# Tuning an antibody against a DUF721 protein

The target is a DUF721 domain-containing protein from the Bacteroidota/Chlorobiota group.

Target sequence: MVLIDFRKHAKKQTTLHDEIGDLIGAIKKQKKERFDFWYLAVGEKIGKIAAPTFKKHGVLYVTVVNPVSRFELTRMKQEILEKVNGILDENKKLKDIIFK

Starting antibody Fv, numbered sequentially along each chain: VH: EVQLVQSGAEVKKPGASVKVSCKASGYTFEGASIHWVRQAPGQGLEWMGRIDADDGETNYAQKFQGRVTMTRDTSISTAYMELSRLRSDDTAVYYCARNNMIYWGQGTLVTVSS VL: QSVLTQPPSVSEAPRQRVTISCSGSSSTIGSEHMHWYQQLPGKAPKLLIYYKKWRLAGVSDRFSGSKSGTSASLAISGLQSEDEADYYCAAWDSGLNERVFGGGTKLTVL

Co-folded model of the target and the binder:
Amino acid sequence: MVLIDFRKHAKKQTTLHDEIGDLIGAIKKQKKERFDFWYLAVGEKIGKIAAPTFKKHGVLYVTVVNPVSRFELTRMKQEILEKVNGILDENKKLKDIIFK
Amino acid sequence: EVQLVQSGAEVKKPGASVKVSCKASGYTFEGASIHWVRQAPGQGLEWMGRIDADDGETNYAQKFQGRVTMTRDTSISTAYMELSRLRSDDTAVYYCARNNMIYWGQGTLVTVSS
Amino acid sequence: QSVLTQPPSVSEAPRQRVTISCSGSSSTIGSEHMHWYQQLPGKAPKLLIYYKKWRLAGVSDRFSGSKSGTSASLAISGLQSEDEADYYCAAWDSGLNERVFGGGTKLTVL
Repeated sequence: MVLIDFRKHAKKQTTLHDEIGDLIGAIKKQKKERFDFWYLAVGEKIGKIAAPTFKKHGVLYVTVVNPVSRFELTRMKQEILEKVNGILDENKKLKDIIFK
Repeated sequence: EVQLVQSGAEVKKPGASVKVSCKASGYTFEGASIHWVRQAPGQGLEWMGRIDADDGETNYAQKFQGRVTMTRDTSISTAYMELSRLRSDDTAVYYCARNNMIYWGQGTLVTVSS
Repeated sequence: QSVLTQPPSVSEAPRQRVTISCSGSSSTIGSEHMHWYQQLPGKAPKLLIYYKKWRLAGVSDRFSGSKSGTSASLAISGLQSEDEADYYCAAWDSGLNERVFGGGTKLTVL
């Protein structure tokens, strides 16, 4: 089992920091491609604080950066769901969005 | 970053068939449908049908039923539209478009002339 | 045949507001799937408004959409020369099980 020691990253950040940053960037790109309809619906401002991570059984799970934003987005859930479903095909519509 | 790149312009004779390709990138191909829309010179937009990239199910506009075939190859993220028994009034720019037509390809001019 | 009717052209002065109408039926505009597209000369259409009122992310807030009964409108405020284009309404026709487009409206900014 190979473990990456992130504690040493800050002091030897020339190569290891760049490699971890590149990996994190690639993962974010893949998630943006998988859930690109989210960013089209909610825009850049919301997209920076709320990112979808998983979809299961018609429910989209969205990770929010802080509890205040999660509360505000939850209040807006019906509007956000309508926006997203307007972009998705009829047979791909979401049943719900869960902000966590 | 989402791109739909279509095959190049084609010139066909009446009675022939044409097959236009639409290669997708920047999103998960199976997660969306591909729509086909055409536009004759100086005319408006006309919906031809759609194909679900995931399961291959199609819905064709009644006008094109029997002449159009839409397919896809998920291994290369590519959708195809084939229109048979071409007539001169099939001369148009053919577009592919994703989902509820939020992203569009660049268009493929198909000219049908004797 | 499409039952979505748009005026063939509209014009208005710069910085003013224009509206473009789209008339349909209960099976077209009465559904949730009404959209507005902008087509610049020689370009593919670009989605502006979907689901009758929602602006696609990145579209200027000068564009707005509304629907009432079997009619829909696209409003463009603060007109700029760059807004000169053809505009299409589109809807899912539940009776035909097809997407239908209006005939298009040419906008001229005088």

All structures and outcomes here are computational predictions, judged at the binding interface, and none has been measured.

## Round 1: heavy-chain Y27E + T28S + S33G, light-chain L56I

Heavy-chain Y27 and T28, in CDR-H1, only graze the helix around target E33, while S33 hydrogen-bonds to target D89. Light-chain L56, in CDR-L2, rests against target L40.

The combination is predicted to be deleterious, so the starting design remains the current lead. Heavy-chain E27 reaches target Q30 and E33, but G33 can hold D89 only through its backbone. Light-chain I56 leaves L40, and neighboring A57 loses its backbone bond to that residue. These losses may outweigh the gains.

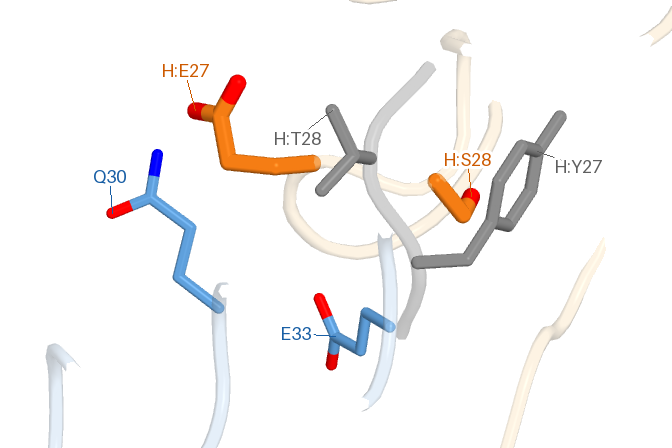
Heavy-chain Y27E + T28S near target Q30 and E33, with the old binder overlaid on the new pose (old side chains gray, new ones orange, target residues blue). Dashes in these pictures mark polar contacts in a single prediction; the description keeps to bonds found in a majority of the models.

## Round 2: light-chain W54F

Light-chain W54, in CDR-L2, lies across helical target residues E79, E82 and K83 and hydrogen-bonds to E82.

This substitution is predicted to be neutral and is not kept. Phenylalanine cannot make the hydrogen bond but still covers E82 and K83, suggesting that the bond is dispensable.

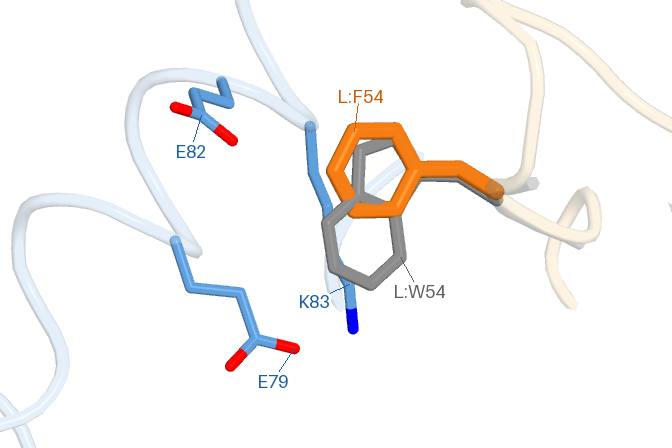
Light-chain W54F beside target E79, E82 and K83.

## Round 3: light-chain Y50I + W54D

Light-chain Y50, a framework residue, contacts target K83, G86 and I87 and hydrogen-bonds to the K83 backbone. W54 covers the adjoining stretch of helix.

The predicted effect is neutral, and the current lead stays. Both replacements make less contact, but the pose shifts and heavy-chain bonds form to target D36, D89 and E90. These may compensate for the missing rings.

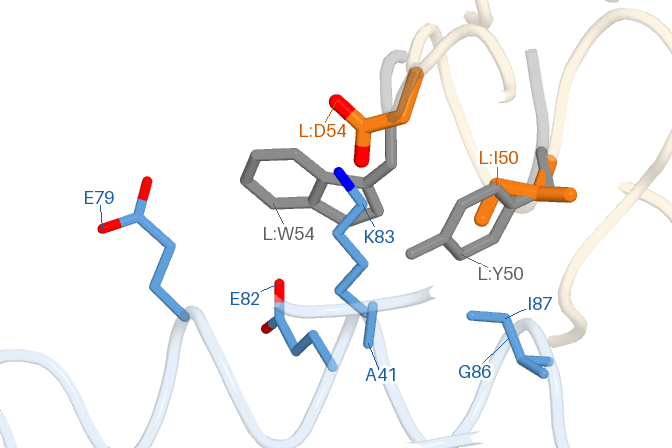
Light-chain Y50I + W54D with target E79, E82, K83, G86 and I87.

## Round 4: heavy-chain I102T, light-chain W54F

Heavy-chain I102, in CDR-H3, sits against the hydrophobic target pair L40 and I87. Light-chain W54 still spans target E79, E82 and K83.

Together, the substitutions are predicted to be beneficial, and both enter the current lead. T102 keeps the same partners, and F54 behaves as in round 2. Since W54F alone was neutral, threonine probably makes the difference. Its smaller, more polar side chain may fit more comfortably, though the contacts do not show why.

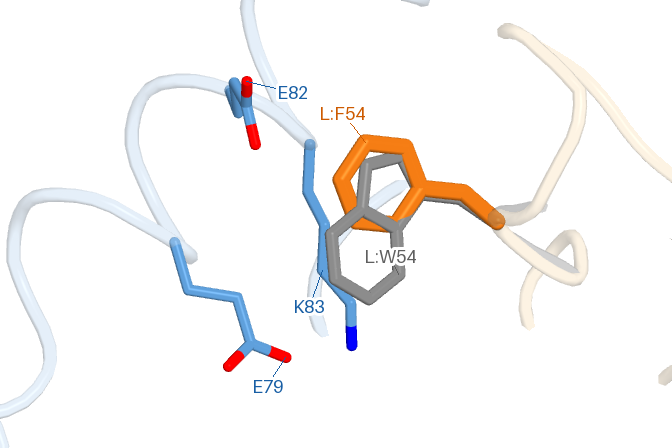
Light-chain W54F against target E79, E82 and K83.

## Round 5: heavy-chain T28W + G31R + N99K, light-chain L56F

Heavy-chain T28 brushes target E33 and R34, G31 brushes D89 and K92, and N99, in CDR-H3, hydrogen-bonds to the I87 backbone. Light-chain L56 touches target L40.

This set is predicted to be strongly deleterious and is dropped. Heavy-chain K99 gains a salt bridge to target D36, but R31 puts positive charge near target R34, and heavy-chain D52 loses its bridge to K92 and lies close to D89. Charge repulsion is a plausible cause.

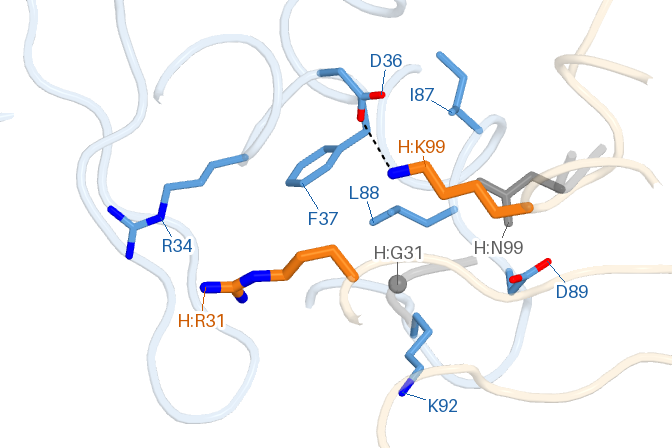
Heavy-chain N99K + G31R among target R34, D36, I87, D89 and K92.

## Round 6: heavy-chain N99D + T102V, light-chain M34F + L56F

Heavy-chain N99 bonds to the target I87 backbone, and T102 contacts L40 and I87. Light-chain M34, in CDR-L1, has no lasting target contact, while L56 meets L40.

The prediction is neutral, leaving the current lead unchanged. Heavy-chain D99 settles against target L88, while V102 and light-chain F56 touch I87 rather than L40. New heavy-chain bonds to D89 may balance the hydrogen bonds lost by light-chain Y50 and Y51.

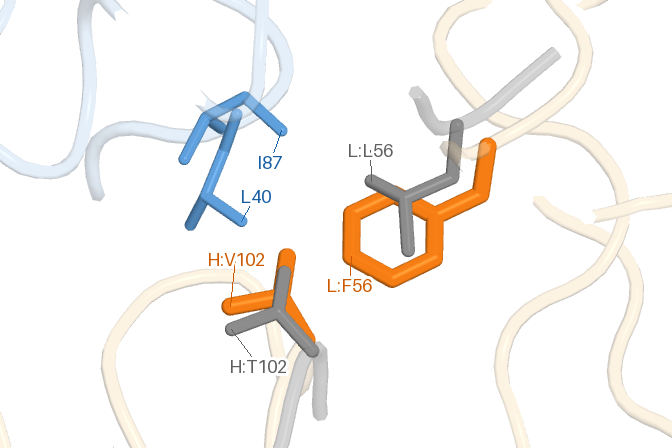
Light-chain L56F and heavy-chain T102V near target L40 and I87.

## Round 7: heavy-chain T28I + T102I

Heavy-chain T28 skims target E33 and R34. T102, against target L40 and I87, returns to its original isoleucine.

The pair is predicted to be deleterious and is set aside. I28 makes no stable contact, and I102 touches the same residues as threonine. This agrees with the preference inferred in round 4, although T28I could share the blame.

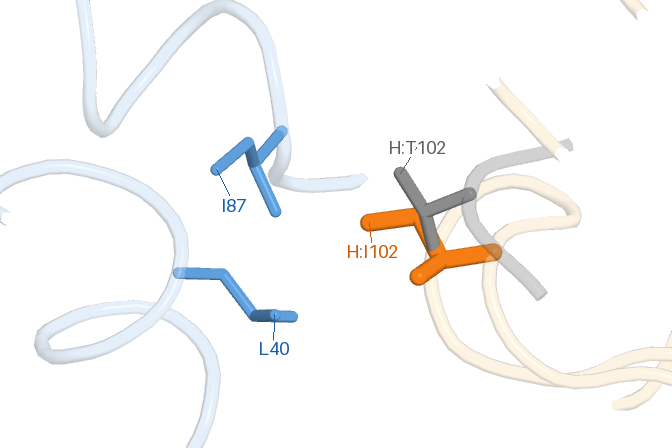
Heavy-chain T102I beside target L40 and I87.

## Round 8: heavy-chain D54Q + Y103F

Heavy-chain D54, in CDR-H2, forms a salt bridge with target K92. Y103, in CDR-H3, leans on target L40.

These changes are predicted to be neutral, and neither is retained. Q54 replaces the bridge with a hydrogen bond, and F103 still meets L40, so the tyrosine hydroxyl appears unnecessary.

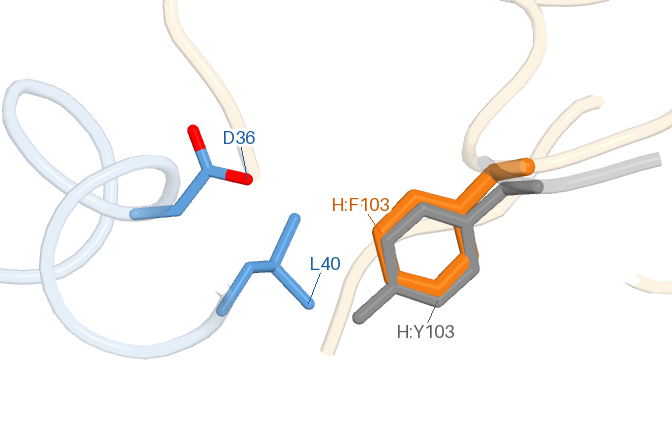
Heavy-chain Y103F with target D36 and L40.

## Round 9: heavy-chain R98S

Heavy-chain R98, at the base of CDR-H3, makes a salt bridge with helical target residue D36.

Serine here is predicted to be deleterious, so arginine stays. S98 is short and uncharged and loses touch with the target. Heavy-chain Y103 picks up a hydrogen bond to D36, apparently a poor replacement for the charge pair.

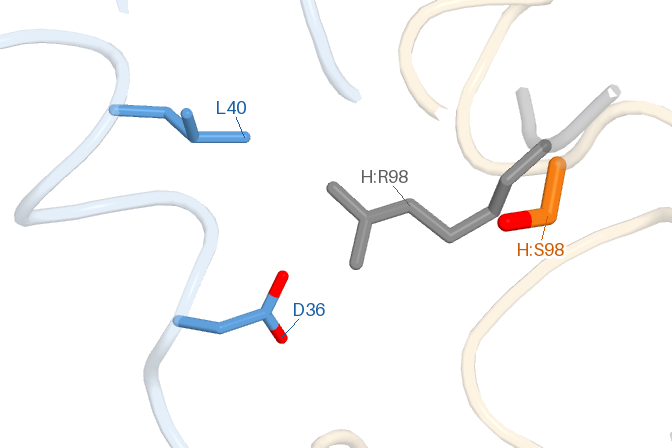
Heavy-chain R98S near target D36 and L40.

## Round 10: heavy-chain T28I + N99S + N100T, light-chain Y50R

Heavy-chain T28 lies at the interface's edge, while N99 and N100 bond to the backbones of target I87 and G86. Light-chain Y50 covers target K83, G86 and I87.

The result is predicted to be strongly deleterious, and the current lead stands. The variant has no reliable modelled pose, so its contacts cannot be interpreted. Changing several backbone-binding side chains at once may be too disruptive, and an arginine near target K83 could add repulsion.

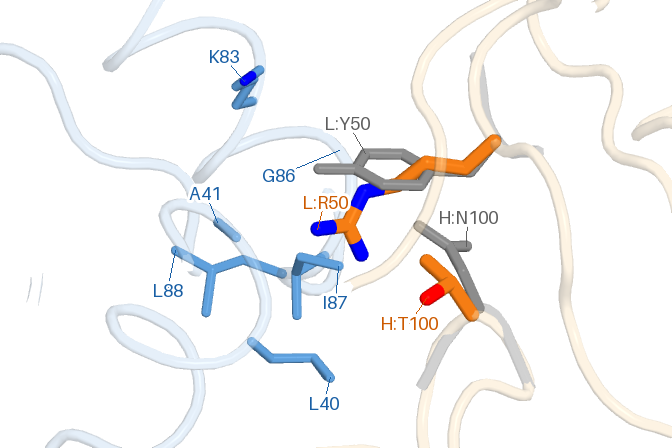
Light-chain Y50R and heavy-chain N100T, overlaid on the earlier design's pose near target K83, G86, I87 and L88.

## Round 11: heavy-chain D54E

Heavy-chain D54 pairs with K92 in the target's loop.

The substitution is predicted to be beneficial and joins the current lead. E54 keeps the salt bridge, and its extra methylene may let it meet the lysine with better geometry. Glutamine, equally long but uncharged, brought no gain alongside Y103F in round 8, hinting that both reach and charge matter.

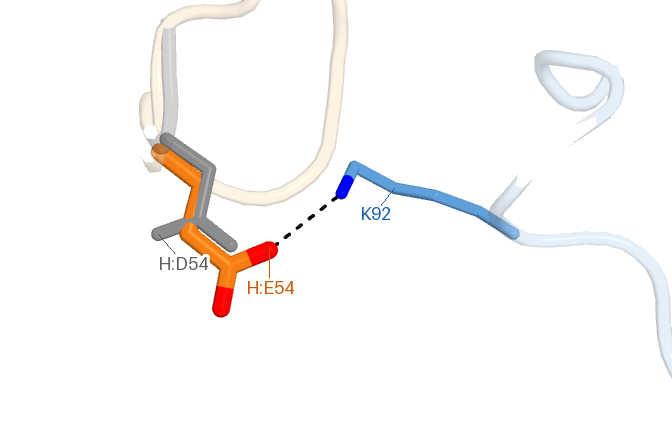
Heavy-chain D54E facing target K92.

## Round 12: heavy-chain N99D

Heavy-chain N99 hydrogen-bonds to the target I87 backbone.

On its own, aspartate is predicted to be deleterious and is not adopted. D99 loses that bond and sits near the negatively charged target D89. Heavy-chain H35 and R50 gain bonds to D89, but in this setting they seem insufficient to offset the cost.

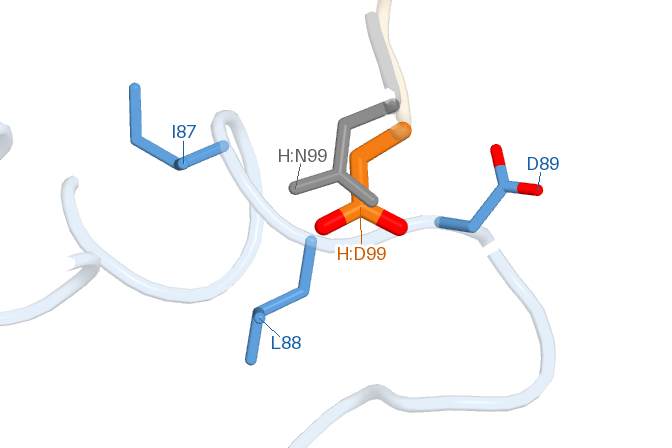
Heavy-chain N99D beside target I87, L88 and D89.

## Round 13: heavy-chain G26H + A32G + E54D + T102I

In CDR-H1, heavy-chain G26 grazes target E33, and A32 grazes D89 and K92. E54 bridges to target K92, and T102 contacts L40 and I87.

This combination is predicted to be strongly deleterious and is discarded. H26 gains contact with E33, but the pose moves, breaking the bonds from heavy-chain R98 to D36 and N99 to I87. Undoing two earlier substitutions probably contributes too.

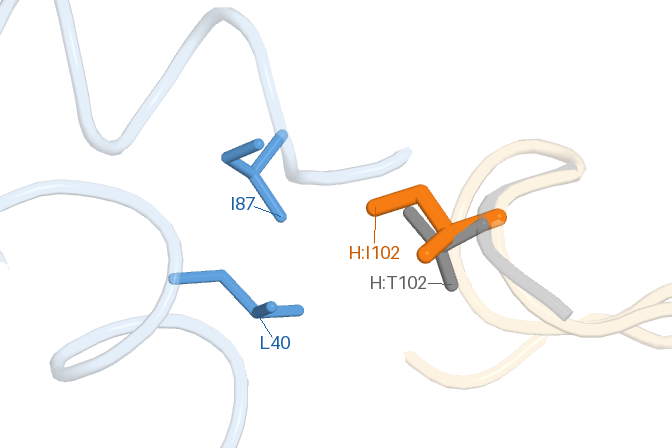
Heavy-chain T102I near target L40 and I87, with the old binder overlaid on the new pose.

## Round 14: heavy-chain G26S + D52L, light-chain Y50F + F54L

Heavy-chain G26 is peripheral, whereas D52, in CDR-H2, hydrogen-bonds to target N91 and forms a salt bridge with K92. Light-chain Y50 and F54 line the helix around target K83.

The predicted effect is strongly deleterious, so the current lead holds. No trustworthy pose emerges. Leucine cannot reproduce the polar bonds of D52, and F50 lacks the hydroxyl for binding the K83 backbone, but no single substitution can be blamed.

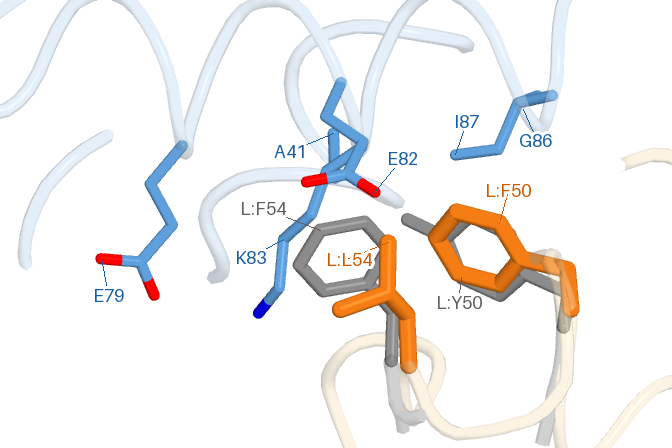
Light-chain Y50F + F54L with target E79, E82, K83, G86 and I87.

## Round 15: heavy-chain A32H + R98I

Heavy-chain A32 makes only glancing contact with target D89 and K92, while R98 pairs with D36.

The two are predicted to be deleterious and are left behind. H32 and heavy-chain N99 now hydrogen-bond to D36, but I98 has no steady partner, and light-chain A57 lets go of target L40. As in round 9, hydrogen bonds do not seem to replace the salt bridge.

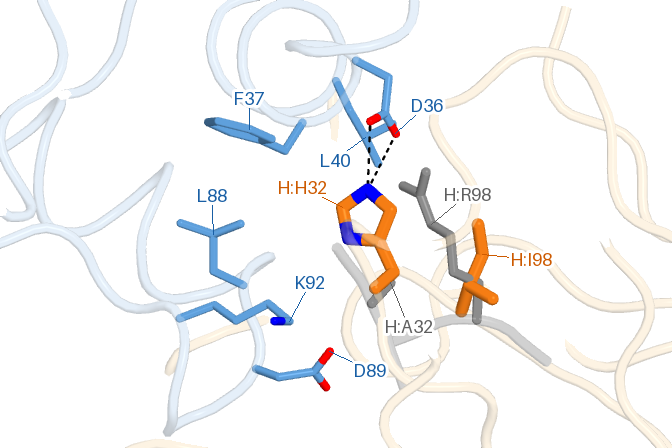
Heavy-chain A32H + R98I among target D36, F37, L40, D89 and K92.

## Round 16: heavy-chain S33N + N99D + M101L, light-chain K52N

Heavy-chain S33 hydrogen-bonds to target D89, and N99 to the I87 backbone. Heavy-chain M101 (CDR-H3) and light-chain K52 (CDR-L2) have no consistent target contacts.

The set is predicted to be beneficial and becomes the current lead. N33 bonds to both D89 and N91, and heavy-chain H35 and N100 also bond to D89. D99 nestles against L88 but remains near D89's like charge, while L101 and light-chain N52 stay out of contact. Since N99D alone was deleterious, its companions evidently compensate. The longer amide of N33 is a plausible contributor, though it was never tried alone.

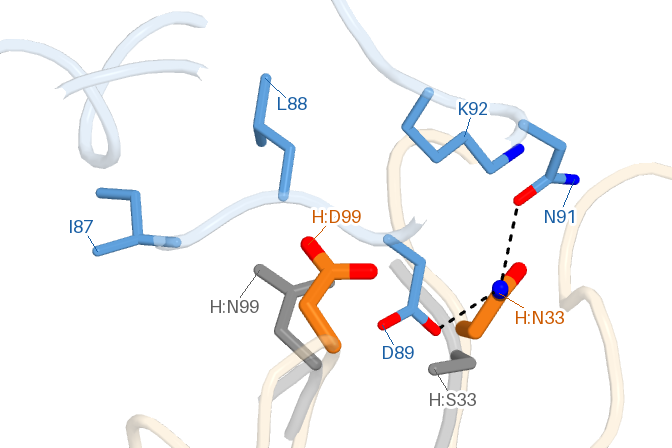
Heavy-chain S33N + N99D with target I87, L88, D89, N91 and K92.

## The final design

The round 16 design is the best overall, with a confidently modelled interface and a large predicted improvement over the start. It carries heavy-chain S33N + D54E + N99D + M101L + I102T and light-chain K52N + W54F.

Final sequence: VH: EVQLVQSGAEVKKPGASVKVSCKASGYTFEGANIHWVRQAPGQGLEWMGRIDAEDGETNYAQKFQGRVTMTRDTSISTAYMELSRLRSDDTAVYYCARDNLTYWGQGTLVTVSS VL: QSVLTQPPSVSEAPRQRVTISCSGSSSTIGSEHMHWYQQLPGKAPKLLIYYNKFRLAGVSDRFSGSKSGTSASLAISGLQSEDEADYYCAAWDSGLNERVFGGGTKLTVL

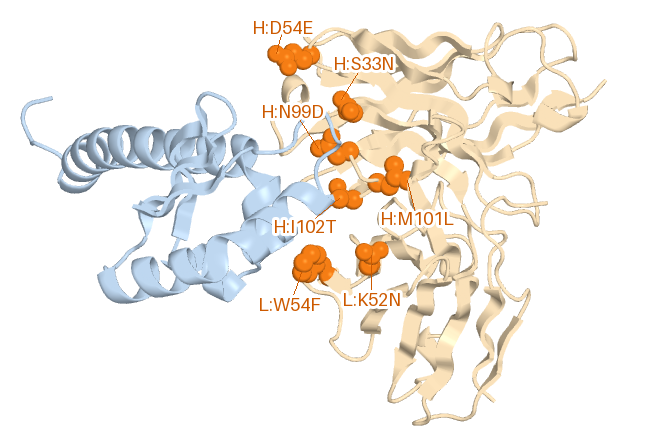
The final complex, with the target pale blue, the binder pale orange and the side chains that differ from the start as orange spheres.

## What this target wants

At the target's D89, N91 and K92 loop, the predictions favor polar partners: asparagines at heavy-chain 33 and 100, histidine at 35, aspartate at 52 and glutamate at 54. Target D36 is best met by heavy-chain R98.

Around target L40 and I87, they favor threonine over isoleucine at heavy-chain 102, an aromatic ring at 103, and retaining light-chain L56 and A57. Light-chain Y50, Y51 and F54 cover the helix from E79 to G86, although those at 50 and 54 can be traded away with a shift in pose.

The predictions argue against removing heavy-chain R98 or introducing N99D alone. More tentatively, they discourage positive charge near target R34 and replacing several polar anchors at once. Extra contacts near target E33 never came with a predicted gain.